User: The target is a response regulator receiver protein from Hyphomicrobiales: MTAMLSGKRILVAEDNEWIAAGLVDAIIGCDGVALGPAQTTTAALALILELPDGAILDANLLDGPITPVARALCDKSVPLVIFTGLGLPPDLQRLHPDIVVILKPAPYETVIRAIAAHIRER

The starting minibinder is: SLSESAKEFARAARRFQQALLRGDEEAASEYAEKIKAFREENPEDFERILAYFRERGNEQSAEFFEQVVREALNQ

Backbone model:
Amino acid sequence: MTAMLSGKRILVAEDNEWIAAGLVDAIIGCDGVALGPAQTTTAALALILELPDGAILDANLLDGPITPVARALCDKSVPLVIFTGLGLPPDLQRLHPDIVVILKPAPYETVIRAIAAHIRER
Amino acid sequence: SLSESAKEFARAARRFQQALLRGDEEAASEYAEKIKAFREENPEDFERILAYFRERGNEQSAEFFEQVVREALNQ
């Protein structure tokens, strides 16, 4: 786990402060760099411009569903994982059926391992 | 904004919760001891963290923190 991310830059889009702080802590503990956390799709879209290596996204943020962020990342071939309590919005599942979804609650290590594997598979 | 000691307390609580989720009993015990020490040595930080979340309308995070600390004190 410790160097799992090796300096990789991970966008965190999560509006729950408890979860966001935990994800950032786990990223740093795995030798990664956290971008964000972003609580809105507007903020997350702006952070894509900082060229993340991967992204951990909630399914919904304060200003709506994650769909535009996920689509922009997919268009740029940036690996992503959805970390959600409820599930993937139907339009996103239809457009990108291969998106990895991890249901809350789960160890953040599980989420980090998933995004790290995706980054390695690029 | 939260003091450095309050941030460390909140971090210990989150790490305790994560240790429980992954079944890491040794880490959970270690963080439970840290939480007990924080609760005893910096009792005002507990209330500051709760107020921090509640002032932002984030009752769910306040409830998570409160529940996690209660669980740690029962270890």

Where do they meet?

Expert: Structures and effects on binding here are all model predictions, with no assay behind them. Binder helices 1, 3 and 4 surround target W18, beside target N16 and E17. Helix 1 also reaches target A21, D25, P107 and Y108. Every mutation is in the binder and is judged against the baseline, the best design so far.

User: Would R14K be a step backward?

Expert: Yes, predicted binding worsens sharply. R14, in helix 1, rests against target W18 and A21, and the mutant has no reliable docking. Lysine keeps the charge, so arginine's length and flat guanidinium group probably matter.

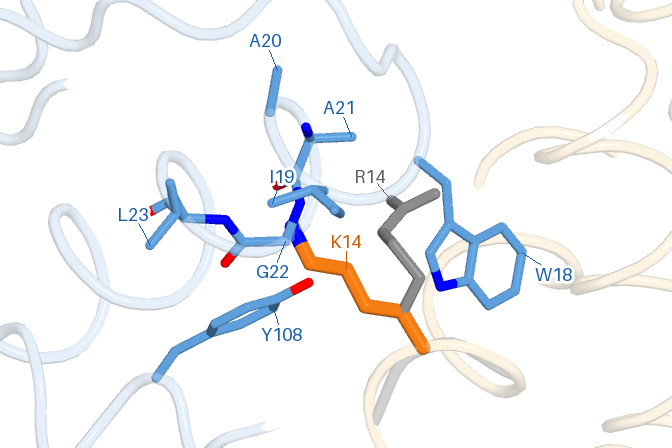
R14K overlaid on the baseline pose near target W18 and A21, with the old side chain gray, the new orange and the target blue. The close-ups each come from a single predicted structure, whose polar contacts are dashed; the text goes by what most predictions agree on, which may be fewer bonds.

User: L21F with Y52Q: gain, loss or wash?

Expert: A predicted loss. L21 in helix 1 lies against target P107, while Y52 in helix 3 grazes target E17. The mutant's placement is uncertain, and either change could be responsible.

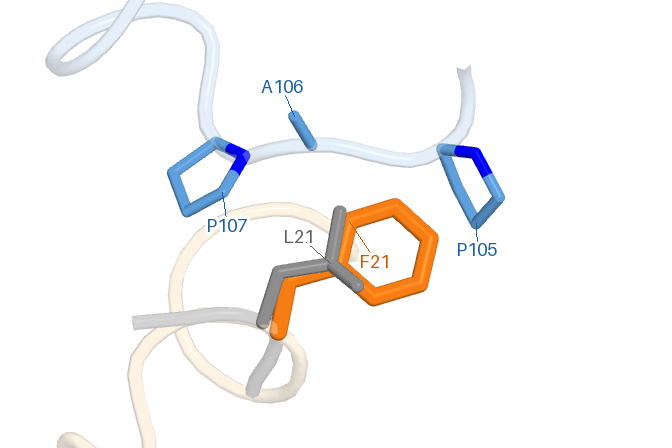
L21F near target P105, A106 and P107.

User: True or false: L21E would favor binding.

Expert: False; it is expected to disfavor binding strongly. Leucine's contact with target P107 gives way to no clear pose. A carboxylate is probably a poor partner for the nonpolar proline ring.

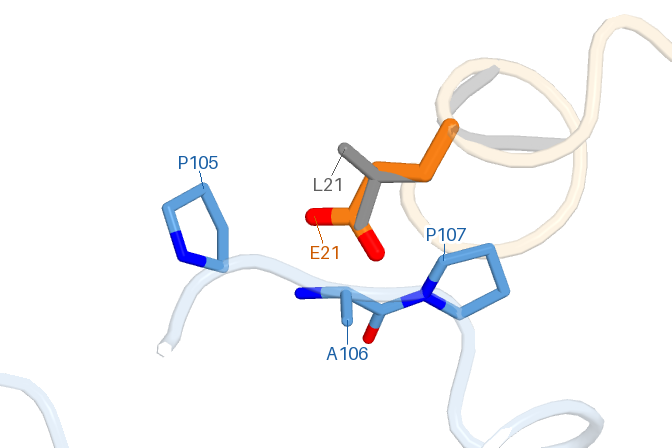
L21E overlaid on the baseline pose by target P105, A106 and P107.

User: Is binding lower or higher after A37G?

Expert: Higher, as modelled, so this becomes the baseline. Neither residue at this helix 2 position touches the target steadily, so the contacts don't explain the gain.

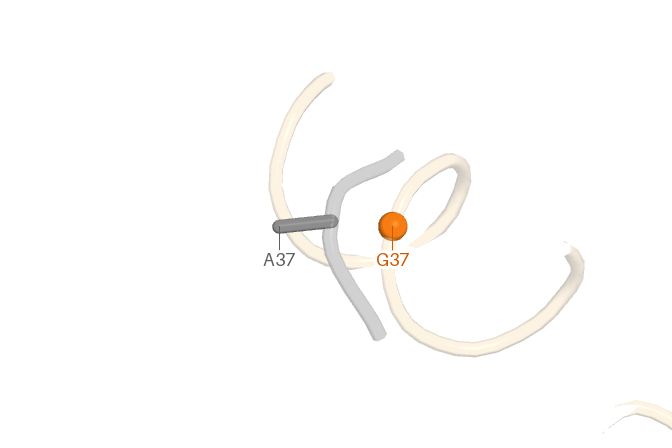
A37G, with no target residue close enough to show.

User: Is the interaction likely to be reinforced by A13M?

Expert: No, it is predicted to be badly undermined. A13 in helix 1 only brushes target W18, and methionine leaves the docking unresolved. There may be room for just a small side chain.

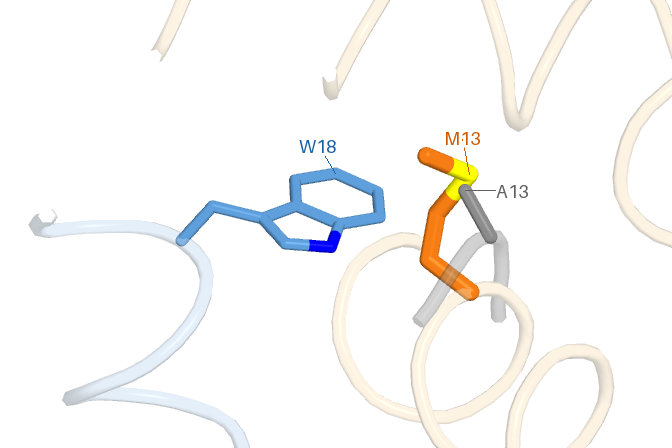
A13M overlaid on the baseline pose beside target W18.

User: Should R14F, R22W and F64Q go into affinity maturation together?

Expert: No; computed binding falls steeply. In the baseline, R14 meets target W18 and A21, R22 in helix 1 meets target P107, and F64 in helix 4 covers target W18 and I19. No dependable pose survives, and the three effects can't be separated.

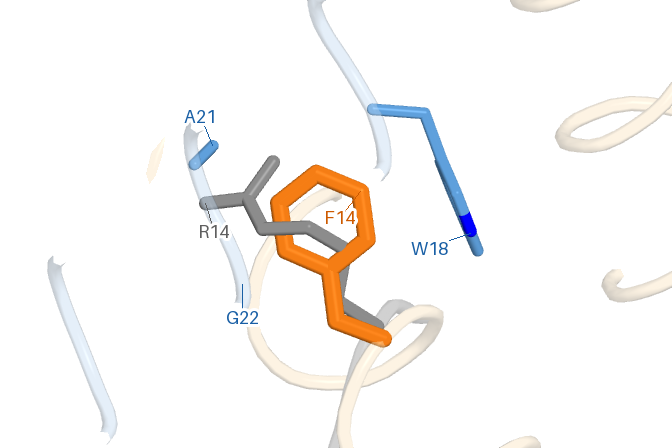
R14F near target W18, A21 and G22.

User: Would R15N with F53L set the binder back?

Expert: Yes, a long way, by prediction. R15 in helix 1 forms a salt bridge with target D25, and F53 in helix 3 leans on target W18. The mutant lacks a credible pose, perhaps through losing the charge, the aromatic ring or both.

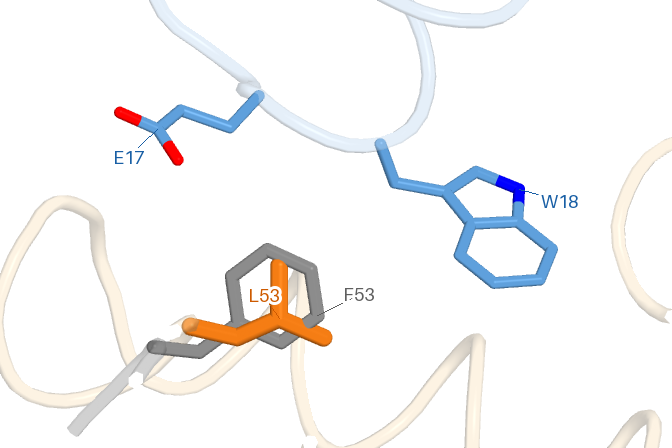
F53L near target E17 and W18.

User: Quick check on Q60N: gain, loss or wash?

Expert: A large predicted loss. Q60 in helix 4 hydrogen-bonds to target N16, which the shorter asparagine hardly reaches. Binder F53 picks up contact with target E17. Reduced reach may contribute, though the contacts scarcely explain so big a drop.

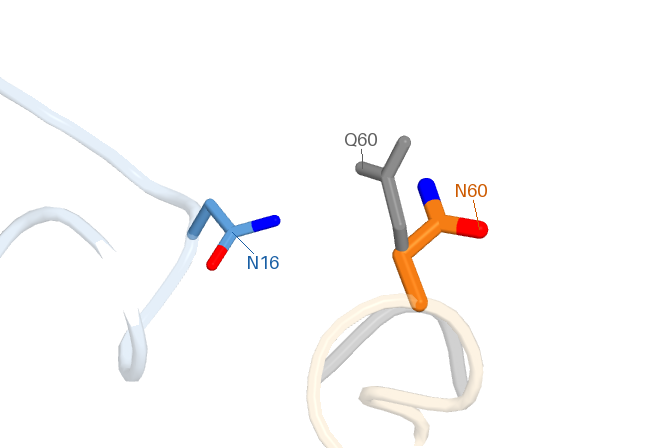
Q60N beside target N16.

User: True or false: A10R, R15M and Q60E together would favor binding.

Expert: False; modelled binding is far weaker, with no settled pose. A10 in helix 1 skims target W18, R15 pairs with target D25, and Q60 bonds to target N16. Crowding by arginine or loss of the salt bridge could be to blame, but neither is isolated.

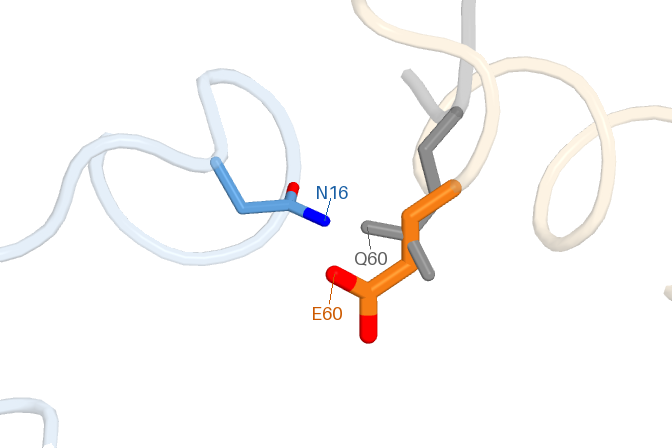
Q60E beside target N16.

User: Is binding lower or higher with Q18N, R22S and F64M?

Expert: Higher in the prediction, and all three enter the baseline. In helix 1, N18 keeps glutamine's packing and backbone hydrogen bond with target Y108, while S22 keeps the contact with target P107. Both add hydrogen bonds to target E109. M64 still touches target W18 but not I19, and binder Q17 stops packing against target W18. Short polar groups plausibly suit E109, though the credit belongs to the set.

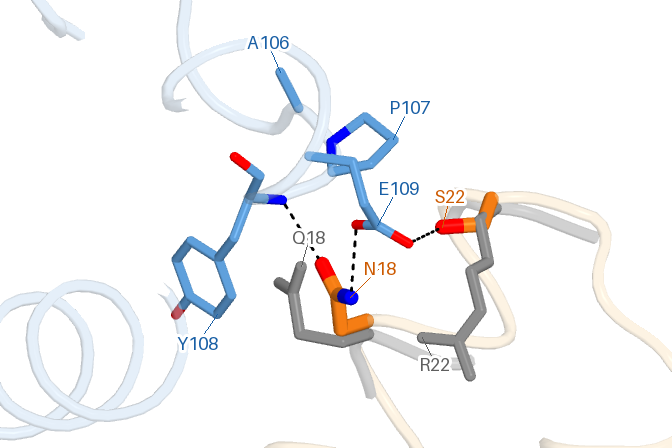
Q18N and R22S near target P107, Y108 and E109.

User: Are R15K and R56N likely to reinforce the interaction?

Expert: No, they are expected to weaken it. Two salt bridges disappear: R15 to target D25, and R56, in helix 3, to target E17. Neither replacement makes steady contact. Binder R14 takes over D25, binder Y52 hydrogen-bonds to E17, and binder Q17 settles against target W18 again, apparently without fully compensating.

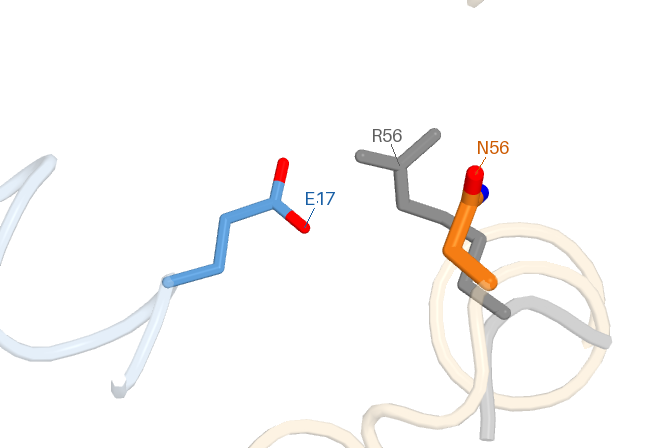
R56N near target E17.

User: Should R11Q, A13E and L21D go into the maturation round?

Expert: No; predicted binding collapses, along with confidence in the pose. These helix 1 positions normally touch target D25, W18, and P105 with P107, respectively. Placing acids against nonpolar rings seems costly, consistent with L21E, though no single cause is established.

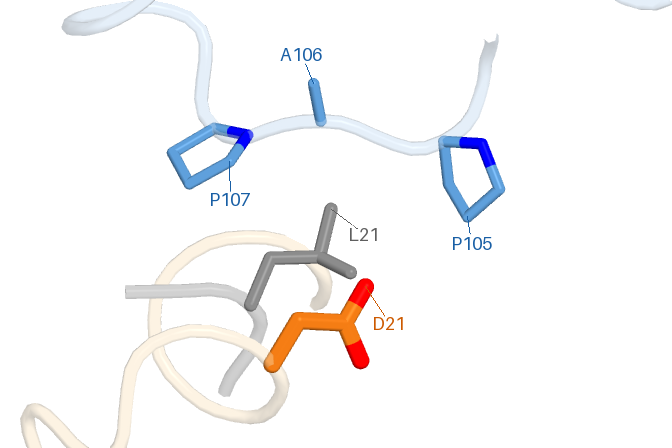
L21D overlaid on the baseline pose by target P105, A106 and P107.

User: Would Q60E with V68A be a step backward?

Expert: No, a predicted step forward, and both join the baseline. E60 retains the hydrogen bond to target N16, and A68 in helix 4 grazes target W18 as valine does, so the contacts offer no explanation. Q60E is evidently tolerated here, despite featuring in an earlier losing combination.

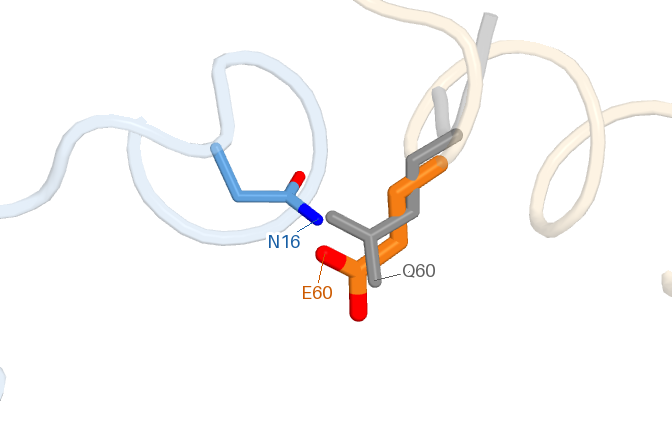
Q60E next to target N16.

User: And F53G: gain, loss or wash?

Expert: A computed loss. Glycine gives up the ring's packing against target E17 and W18. Binder R56 also loses its salt bridge to E17, and binder E60 and S61 lose their hydrogen bonds to target N16, although binder A68 moves onto W18. The ring probably supports this whole side of the interface.

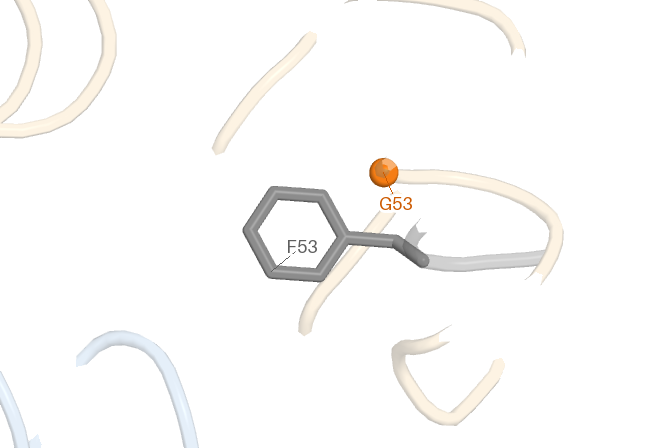
F53G with the baseline binder overlaid on the new pose and no target residue close enough to show.

User: True or false: L21F alone would favor binding.

Expert: False; it is predicted to disfavor binding. Both side chains contact target P105, A106 and P107, so the contacts don't reveal why. Leucine's branched shape may fit this loop better than a rigid ring.

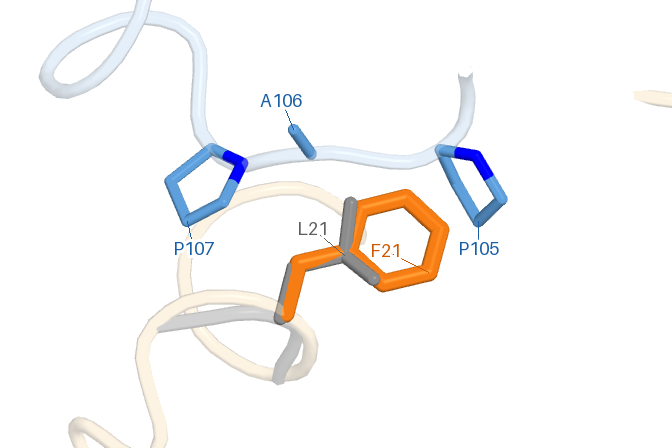
L21F against target P105, A106 and P107.

User: Is binding lower or higher after N58Q?

Expert: Higher, according to the model, making this the baseline. N58, in a binder loop, hydrogen-bonds to and rests against target E17. Glutamine keeps the packing and bonds to the backbone of both target D15 and E17, presumably thanks to its extra length. The gain comes despite binder E60 losing its bond to target N16.

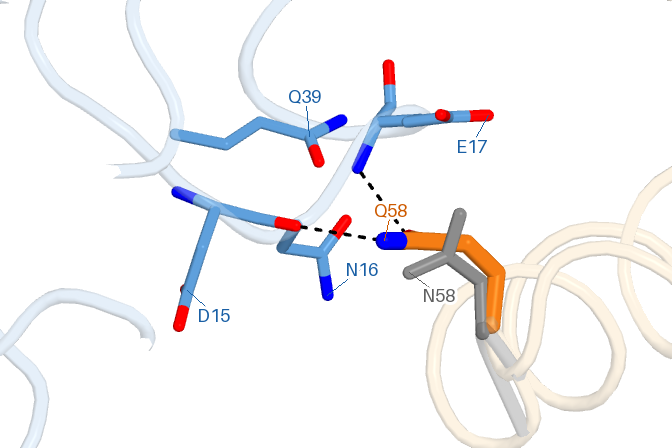
N58Q near target D15, N16, E17 and Q39.

User: Would R14I, N18I and F53L likely reinforce the interaction?

Expert: No, modelled binding is severely undermined and the docking becomes uncertain. R14 and F53 both flank target W18, while N18 hydrogen-bonds to the target's Y108 backbone and E109. Isoleucine's side chain cannot make those bonds, but any of the changes may contribute.

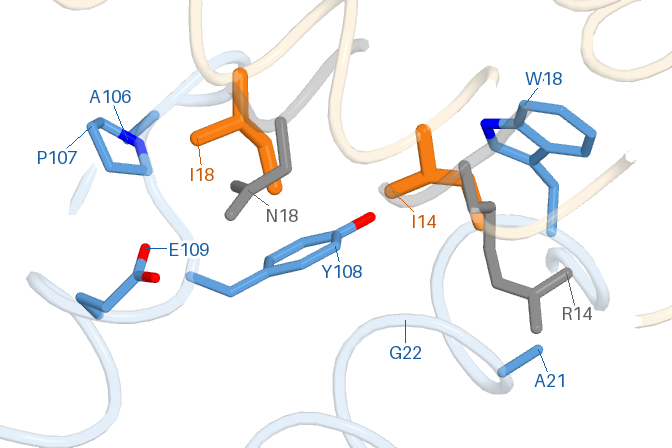
N18I and R14I near target W18, A21, Y108 and E109.

User: Which design comes out best overall?

Expert: The one carrying Q18N, R22S, A37G, N58Q, Q60E, F64M and V68A. It has a confidently modelled interface and is predicted to bind far better than the start.

Its sequence is: SLSESAKEFARAARRFQNALLSGDEEAASEYAEKIKGFREENPEDFERILAYFRERGQEESAEMFEQAVREALNQ

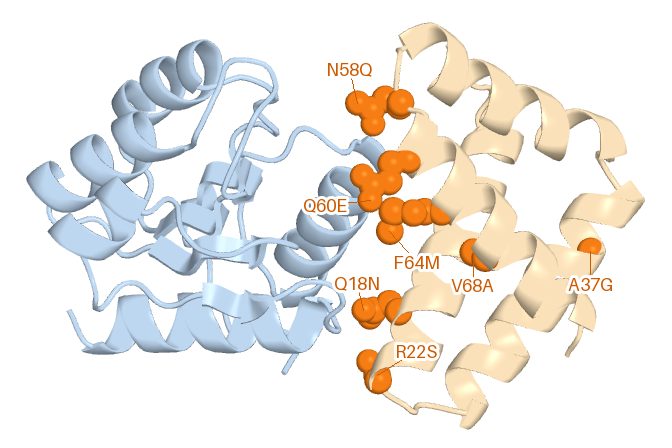
The final complex, with the target pale blue, the binder pale orange and the mutated side chains as orange spheres.

User: What does this target want from a binder?

Expert: The predictions favor enclosing target W18 with a small A13, arginine at 14, an aromatic F53 and nonpolar M64 and F65, with binder Q17 and S61 adding hydrogen bonds. They prefer leucine at binder position 21 against the target's P105 to P107 loop.

Around that core, the favored design pairs R15 and R56 with target D25 and E17, offers short polar N18 and S22 to target E109, and extends Q58 to the backbone of target D15 and E17. Of these, only Q58 has support from a single mutation.

On the binder, the predictions argue against lysine at 14, bulk at 13, acids or phenylalanine at 21, glycine at 53, asparagine at 60, and giving up both salt-bridging arginines.